Q: The target is acyl carrier protein from Pseudomonadota: MKLALTDRQKQIVSNLRVKDAGKNTSTFDSLDAGEMTFAEIDEICGLINAEFMMEGVLPTFEPNEYGLELERLLDLINRPRLRT

The starting binder is a nanobody, numbered sequentially along its chain: AVQLQASGGGFVQPGGSLRLSCAASGFTIILASIGWFRQAPGKEREFVSAISPNGGKTYYADSVKGRFTISRDNSKNTVYLQMNSLRAEDTATYYCARSWFTYIDIDLFEETFDVWGQGTQVTVSS

In silico complex, binder last:
């Protein structure tokens, strides 16, 4: 099932790809093609989680505005795995 | 290396208490759901409890409601399971696991977990 990312979500993914510095190029390519394996979905979720901790959270561990966007992206990335 | 370490198991008399810990390394639990499962010899692994990120919604199997309490401490990157009023039926190896899902459906919870810790043995005597 192909993911329907908003323009803002595509920009967030692009920023994650840049910060990844080429470590996970094939996974990002799979995301762009809309054909991620479960392992690739887990890897992207891990990158979103790390970005949330670095840039998306207040000192209280509550999300800032970017953190809320990251949470929504994480939930969206996981949706293909919910149907059995 | 992404790892979960379950600890705190032991031998306890019926009615006693234990606290299990699930410490994460290689990732932060901040956006992860953490679940506890258990398996007794000759039985299938079963769900015990789980806690979601962000505000920490908690979930319990009917067999442990009112006796077990799950909690998270993001600053210590650890999830705890407080087990009170232990019974012989609680004897099992207890495992913790990570899921990136922010909610847990009882019909699908084991399938959503991608990282599993080694188990810690809980034995409730007689």
């Amino acid at each position: 099932m192909k993911l329907a990312l908003t323009d803002r979500q595509k920009q967030i993914v692009s920023n994650l790809r840049v910060k990844d510095a080429g470590k996970n190029t094939s996974t990002f390519d799979s995301l762009d093609a809309g054909e991620m394996t479960f392992a690739e979905i887990d890897e992207i979720c891990g990158l979103i989680n790390a970005e949330f901790m670095m840039e998306g959270v207040l000192p209280t561990f509550e999300p800032n505005e970017y953190g809320l966007e990251l949470e929504r992206l994480l939930d969206l990335i996981n949706r293909p795995r919910l149907r059995t | 290396a992404v790892q979960l370490q379950a600890s705190g198991g032991g031998f306890v008399q019926p009615g006693g208490s234990l606290r299990l810990s699930c410490a994460a390394s290689g990732f932060t639990i901040i956006l992860a759901s953490i679940g506890w499962f258990r398996q007794a010899p000759g039985k299938e692994r079963e769900f015990v409890s789980a806690i979601s990120p962000n505000g920490g919604k908690t979930y319990y199997a009917d067999s442990v409601k009112g006796r077990f309490t799950i909690s998270r401490d993001n600053s210590k990157n650890t999830v705890y399971l407080q087990m009170n009023s232990l019974r012989a039926e609680d004897t099992a190896t207890y495992y913790c696991a990570r899921s990136w899902f922010t909610y847990i459906d009882i019909d699908l919870f084991e399938e959503t977990f991608d990282v599993w810790g080694q188990g810690t043995q809980v034995t409730v005597s007689s």

A: All structures and binding changes here are computed predictions, not experimental observations.

Q: What happens with threonine in place of Glu111, in the binder's CDR3 loop?

A: Glu111 has no steady contact with the target. Predicted affinity falls sharply, and the variant cannot be placed on the target with confidence. The contacts don't explain the loss.

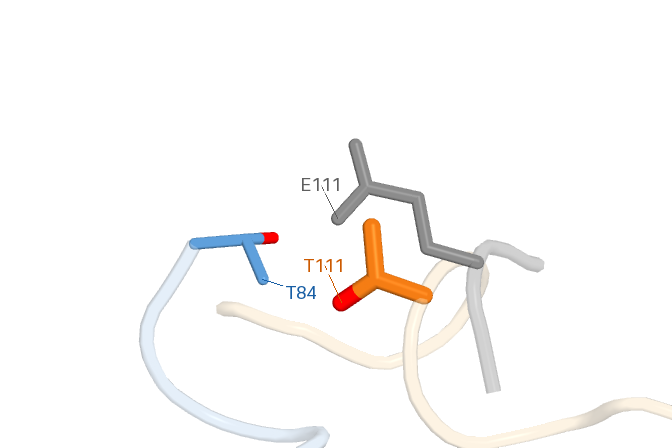
Threonine (orange) in place of the binder's Glu111 (gray), with the target's Thr84 in blue. Each close-up shows one of several predicted models, with close polar atoms joined by dashes; the discussion ignores those that don't recur across predictions.

Q: And lysine in place of Glu111?

A: Replacing the same glutamate, this swap is strongly disfavored by the calculation, and no reliable pose emerges. Glu111 may matter indirectly, perhaps through loop shape or overall charge. The starting sequence remains the best design so far.

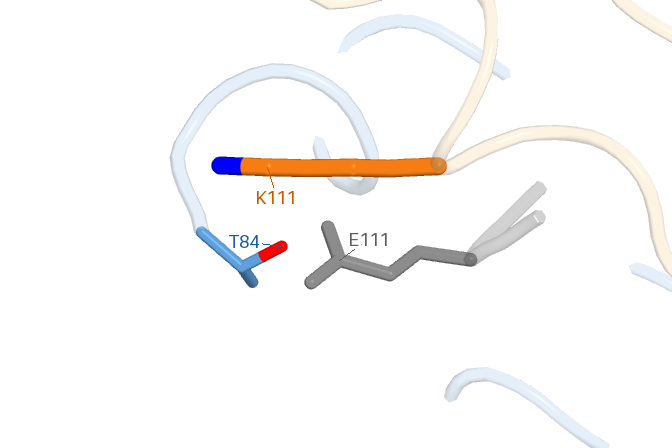
Lysine in place of Glu111, shown with the target's Thr84.

Q: What about arginine in place of Trp100, also in CDR3?

A: Trp100 lies against the target's Asp42, Cys45, Gly46 and Asn49. It hydrogen-bonds to the backbone of Asp42, while its own backbone bonds to the target's Asn78. Computed binding goes down steeply, leaving no dependable pose. A flexible, charged side chain is probably a poor substitute for a broad ring on this helical surface.

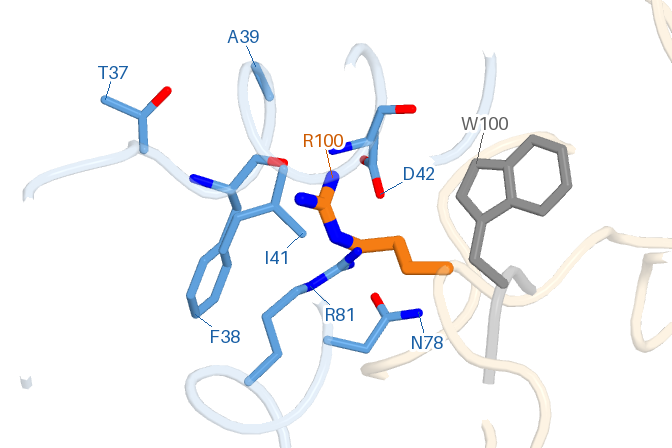
Arginine in place of Trp100, laid onto the earlier pose, with target residues including Asp42, Asn78 and Arg81.

Q: Suppose arginine in place of Trp100 comes with glutamate in place of Tyr103?

A: Trp100 has the contacts just described, and Tyr103 has no lasting ones. Predicted affinity is far lower than for the starting design, and the pose is again uncertain. The arginine alone is enough for such a loss, and the glutamate does not rescue it.

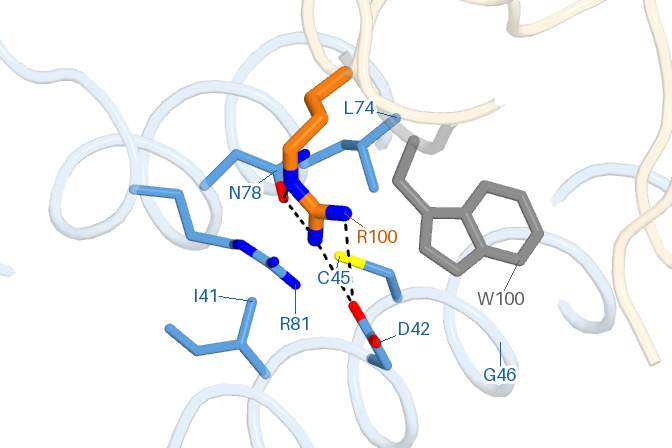
Arginine in place of Trp100, with target residues including Asp42, Cys45, Gly46 and Asn78.

Q: In CDR2, what does arginine in place of Asn54 do?

A: Asn54 hydrogen-bonds to the target's Glu71. With arginine, predicted affinity rises, making this the best design so far. Arg54 forms a salt bridge with Glu71 and rests against both it and the target's Pro63. The backbone of the binder's Thr112 also gains a hydrogen bond to the target's Arg81. Pairing opposite charges is the likely benefit.

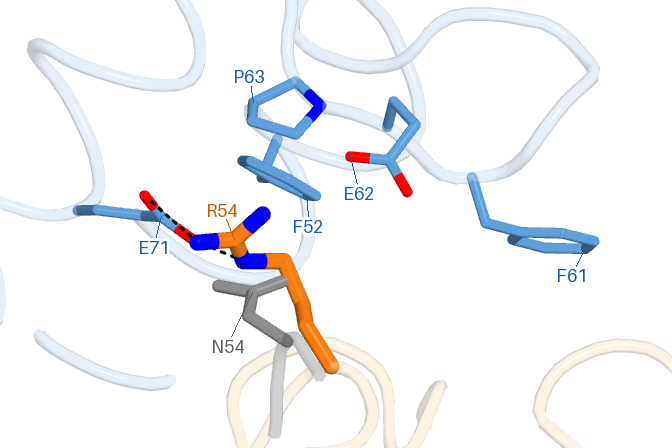
Arginine in place of Asn54, with the target's Phe52, Phe61, Glu62, Pro63 and Glu71.

Q: How does phenylalanine in place of that new Arg54 fare?

A: The swap gives up a residue that touches the target's Pro63 and pairs with its Glu71, and it is predicted to be very damaging. The ring reaches the target's Phe52, Pro63 and Glu71 but cannot form a salt bridge. The binder's Leu31 also loses Glu71, and its Trp100 loses the hydrogen bond to the target's Asp42. Nonpolar contact apparently cannot replace the charge pair, so Arg54 stays.

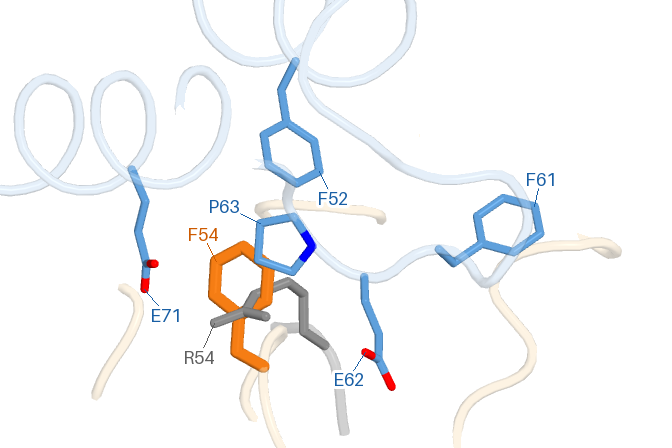
Phenylalanine in place of Arg54, with target residues including Phe52, Pro63 and Glu71.

Q: What about valine in place of Leu31, in CDR1?

A: Leu31 sits among the target's Asn49, Phe52, Glu71 and Leu74, its backbone hydrogen-bonded to Asn49. Computed binding goes down a long way, and there is no trustworthy pose. Valine is shorter and branches nearer the backbone, so it probably fills this space less well.

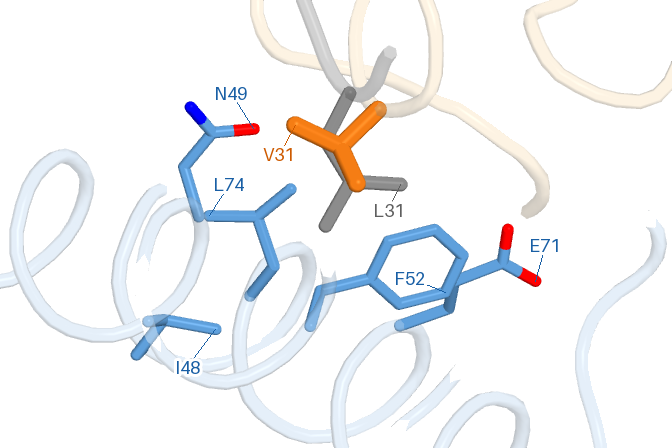
Valine in place of Leu31, with the target's Ile48, Asn49, Phe52, Glu71 and Leu74.

Q: The next step puts leucine in place of Ile30 and leucine in place of Phe101. What follows?

A: Ile30 touches the target's Phe52, Met53 and Phe61, while Phe101 touches the target's Asn78, Arg81 and Leu82. The pair is favored by the calculation, and both swaps join Arg54 in the best design so far. Leu30 keeps the two phenylalanines and trades Met53 for the target's Val57. Leu101 keeps its predecessor's partners, though the binder's Thr112 loses its bond to Arg81. A better nonpolar fit is plausible, but neither swap can be credited alone.

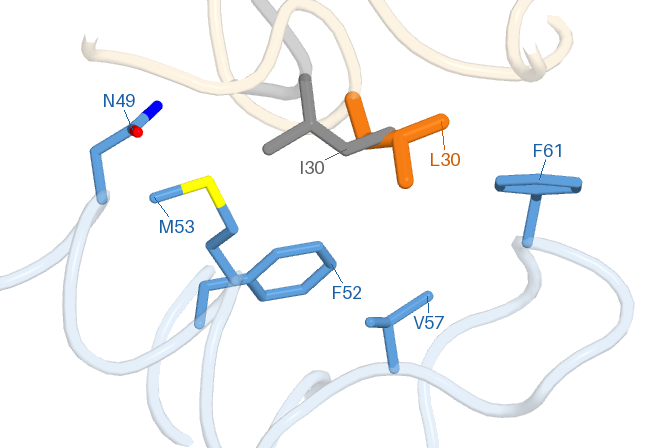
Leucine in place of Ile30, with target residues including Phe52, Met53, Val57 and Phe61.

Q: What of asparagine in place of Arg54, together with valine in place of Thr102?

A: Arg54 contacts the target's Pro63 and pairs with its Glu71, and Thr102 hydrogen-bonds to the target's Asp75. Predicted affinity falls, so neither swap is kept. Asn54 only grazes Glu71, and Val102 just brushes the target's Leu74 and Asp75. Losing the salt bridge fits the earlier steps at position 54, while valine's share cannot be separated.

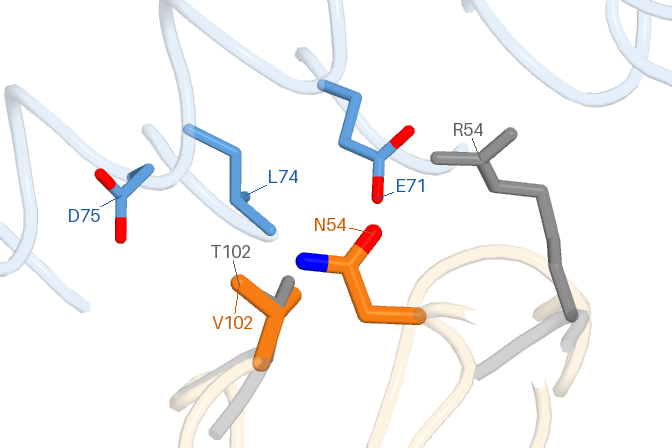
Asparagine in place of Arg54 and valine in place of Thr102, with the old binder laid onto the new pose by the target's Glu71, Leu74 and Asp75.

Q: And aspartate in place of Leu30 with histidine in place of Trp100?

A: Leu30 meets the target's Phe52, Val57 and Phe61, and Trp100 still covers the target helix from Asp42 to Asn49, with both its hydrogen bonds. The combination is predicted to be severely damaging and yields no convincing pose. Both swaps make a packing side chain more polar, and either or both could be responsible.

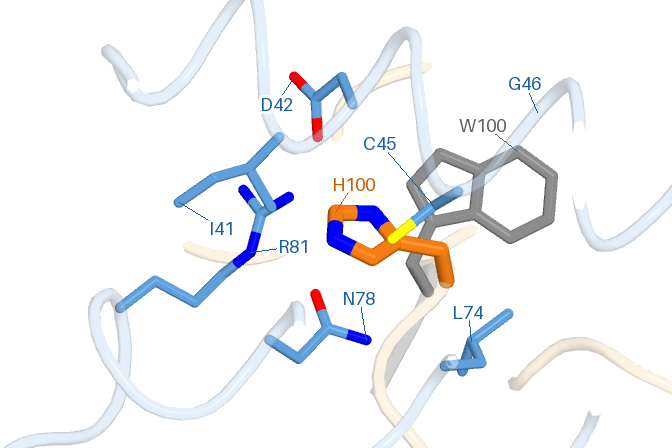
Histidine in place of Trp100, laid onto the earlier pose, with target residues including Asp42, Cys45 and Gly46.

Q: What does histidine in place of Leu30 do by itself?

A: It replaces the leucine lying on the target's Phe52, Val57 and Phe61, and predicted affinity is much lower. His30 retains only Phe52. The binder's Leu31 loses its backbone bond to the target's Asn49, and Arg54 leaves the target's Pro63, although Trp100 picks up the target's Leu74. This greasy patch seems to prefer an aliphatic side chain to a polar ring.

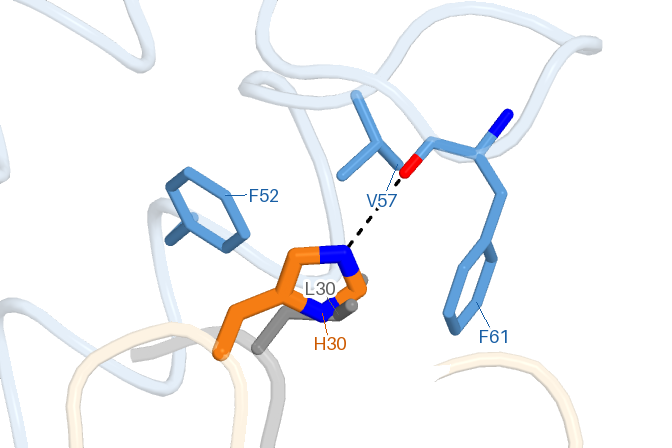
Histidine in place of Leu30, with the target's Phe52, Val57 and Phe61.

Q: How about phenylalanine in place of Trp100?

A: The tryptophan covers the target's Asp42, Cys45, Gly46 and Asn49, with hydrogen bonds to Asp42 and Asn78. Computed binding goes up, and Phe100 enters the best design so far. It keeps the same packing partners and the backbone bond to Asn78, giving up the bond to Asp42. That bond appears dispensable, and the smaller ring may sit more comfortably, though the contacts alone don't explain the gain.

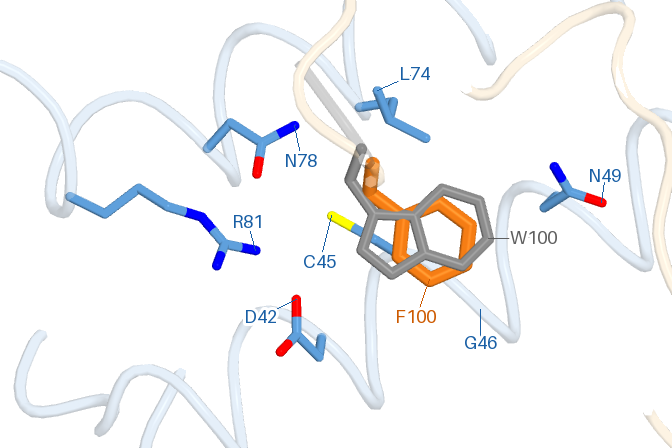
Phenylalanine in place of Trp100, with target residues including Asp42, Cys45, Gly46, Asn49 and Asn78.

Q: On this background, what happens with valine in place of Leu31?

A: Here Leu31 touches the target's Phe52, Glu71 and Leu74, and its backbone bonds to the target's Asn49. Predicted affinity is lower, so leucine stays. Val31 contacts Asn49, Phe52 and Glu71 but lacks Leu74 and the hydrogen bond. The binder's Thr28 and Leu101 also lose the target's Phe52 and Arg81, respectively. Valine again seems too short for the site.

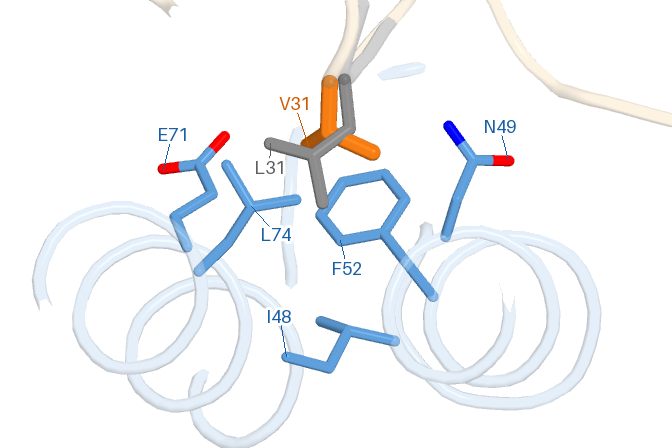
Valine in place of Leu31, shown with target residues including Asn49, Phe52, Glu71 and Leu74.

Q: And leucine in place of Phe100?

A: Phe100 lies over the target's Asp42, Cys45, Gly46 and Asn49. The swap is disfavored by the calculation, and the pose shifts. Leu100 keeps the backbone bond to the target's Asn78 but now leans on that residue and the target's Arg81 and Leu82. Among other changes, the binder's Leu31 loses its bond to Asn49, and its Arg98 approaches the similarly charged Arg81. Holding the original helical surface probably takes a flat, largely nonpolar ring, and Phe100 is retained.

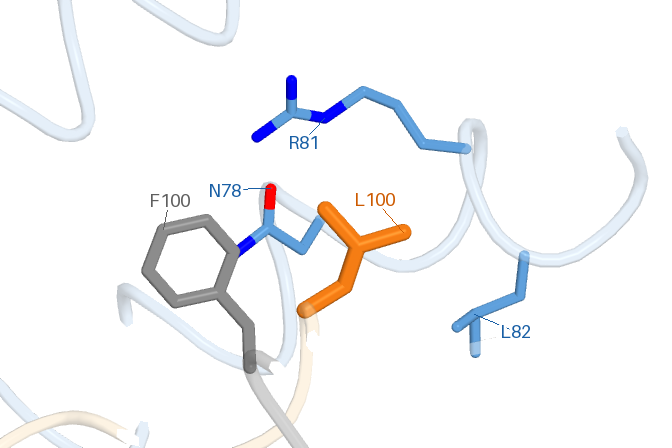
Leucine in place of Phe100, with the old binder laid onto the new pose by the target's Asn78, Arg81 and Leu82.

Q: What comes of isoleucine in place of Thr102?

A: Thr102 hydrogen-bonds to the target's Asp75. The swap is predicted to be tolerated, with no clear gain, and is not carried forward. Ile102 settles against the target's Glu71 and Leu74, and the binder's Leu31 adds contact with the target's Asn49. The new packing may roughly repay the lost bond.

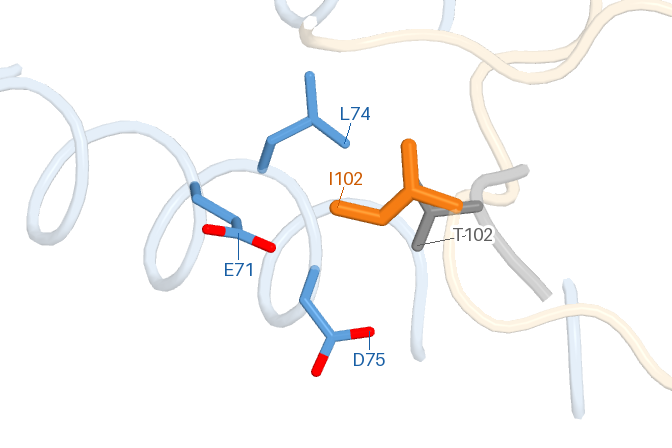
Isoleucine in place of Thr102, with the target's Glu71, Leu74 and Asp75.

Q: Next door, what about asparagine in place of Tyr103?

A: Tyr103 has no consistent partner on the target. Predicted affinity is about the same, and tyrosine stays. Asn103 finds no partner either, which probably explains the indifference, although the binder's Leu101 loses touch with the target's Arg81.

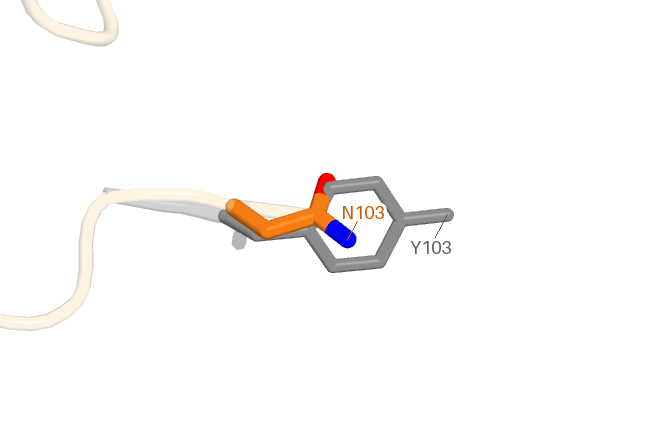
Asparagine in place of Tyr103, with no target residue near enough to draw.

Q: How does threonine in place of Asp114 fare?

A: This CDR3 aspartate sits against the target's Asp42, bringing negative charges together. Computed binding is essentially unchanged, so the swap is not kept. Thr114 touches and hydrogen-bonds to Asp42, which also gains a salt bridge from the binder's Arg98. These contacts look helpful and don't explain the lack of improvement.

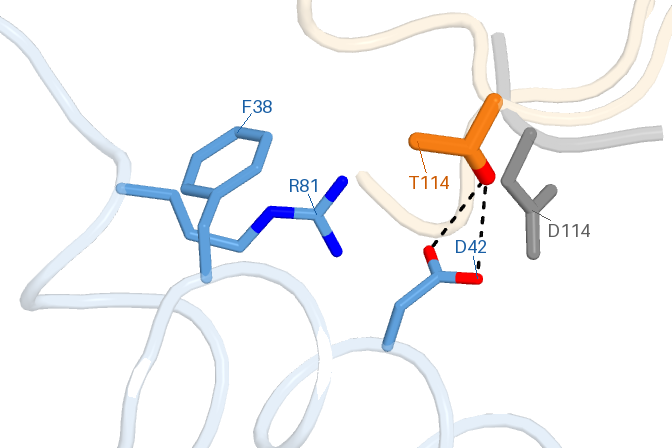
Threonine in place of Asp114, with the target's Phe38, Asp42 and Arg81.

Q: Back in CDR1, what does threonine in place of Ala32 do?

A: Ala32 makes only glancing contact with the target's Asn49. Predicted affinity falls. Thr32 makes similarly faint contact, and the binder's Leu31 loses its backbone bond to Asn49. The bulkier side chain may nudge the loop out of position.

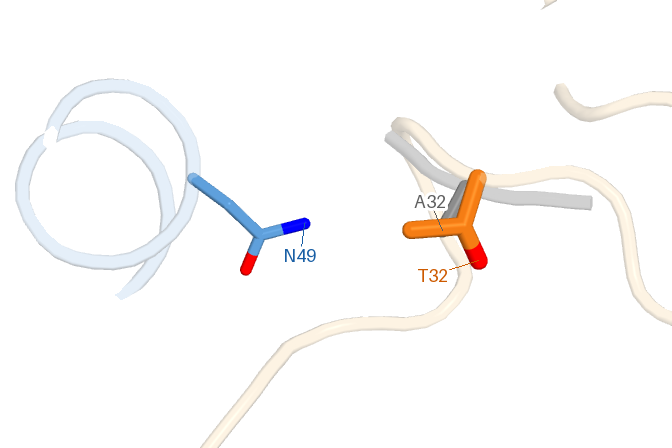
Threonine in place of Ala32, with the target's Asn49.

Q: And tyrosine in place of Leu31?

A: Leu31 nestles against the target's Phe52, Glu71 and Leu74 while bonding to its Asn49. Computed binding goes down sharply, with no reliable pose. Tyrosine is probably too bulky, which together with the valine results suggests a site that is particular about shape.

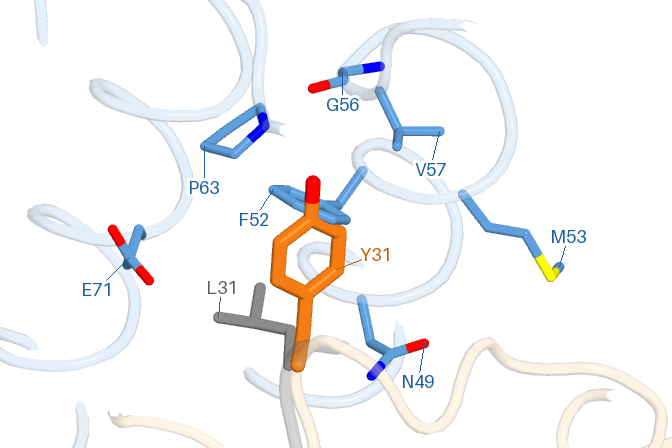
Tyrosine in place of Leu31, laid onto the earlier pose, with target residues including Asn49, Phe52 and Glu71.

Q: Which design comes out best overall?

A: It has leucine in place of Ile30, arginine in place of Asn54, phenylalanine in place of Trp100 and leucine in place of Phe101. Its predicted affinity is far higher than the starting design's, and its interface is modelled with confidence.

Its sequence is: AVQLQASGGGFVQPGGSLRLSCAASGFTILLASIGWFRQAPGKEREFVSAISPRGGKTYYADSVKGRFTISRDNSKNTVYLQMNSLRAEDTATYYCARSFLTYIDIDLFEETFDVWGQGTQVTVSS

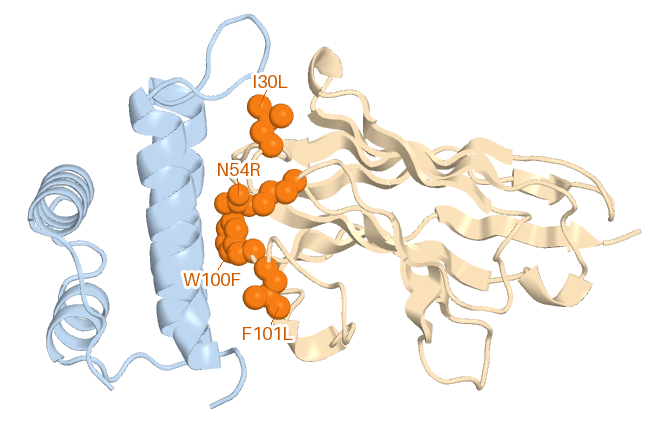
The whole final complex, with the target pale blue, the binder pale orange and the side chains that differ from the start as orange spheres.

Q: What does this target want from a binder?

A: The predictions favor well-fitted nonpolar side chains supported by a charge pair. In CDR1, that means an aliphatic residue at 30 against the target's Phe52 and Phe61, and leucine at 31 against its Phe52, Glu71 and Leu74. The backbones of the binder's Thr28 and Leu31 bond to the target's Asn49. In CDR2, arginine at 54 pairs with the target's Glu71.

In CDR3, they favor an aromatic ring at 100, preferably phenylalanine, over the target helix around Cys45 and Gly46, with a backbone bond to the target's Asn78. A hydrophobic residue at 101 meets the target's Asn78, Arg81 and Leu82. Binder positions 102, 103 and 114 each tolerate the single swap tried there.

The predictions argue against polar residues at binder position 30, valine or tyrosine at 31, threonine at 32, giving up the charge at 54, and arginine or leucine at 100. They also favor keeping the binder's Glu111, since a residue without steady target contacts is not necessarily free to change.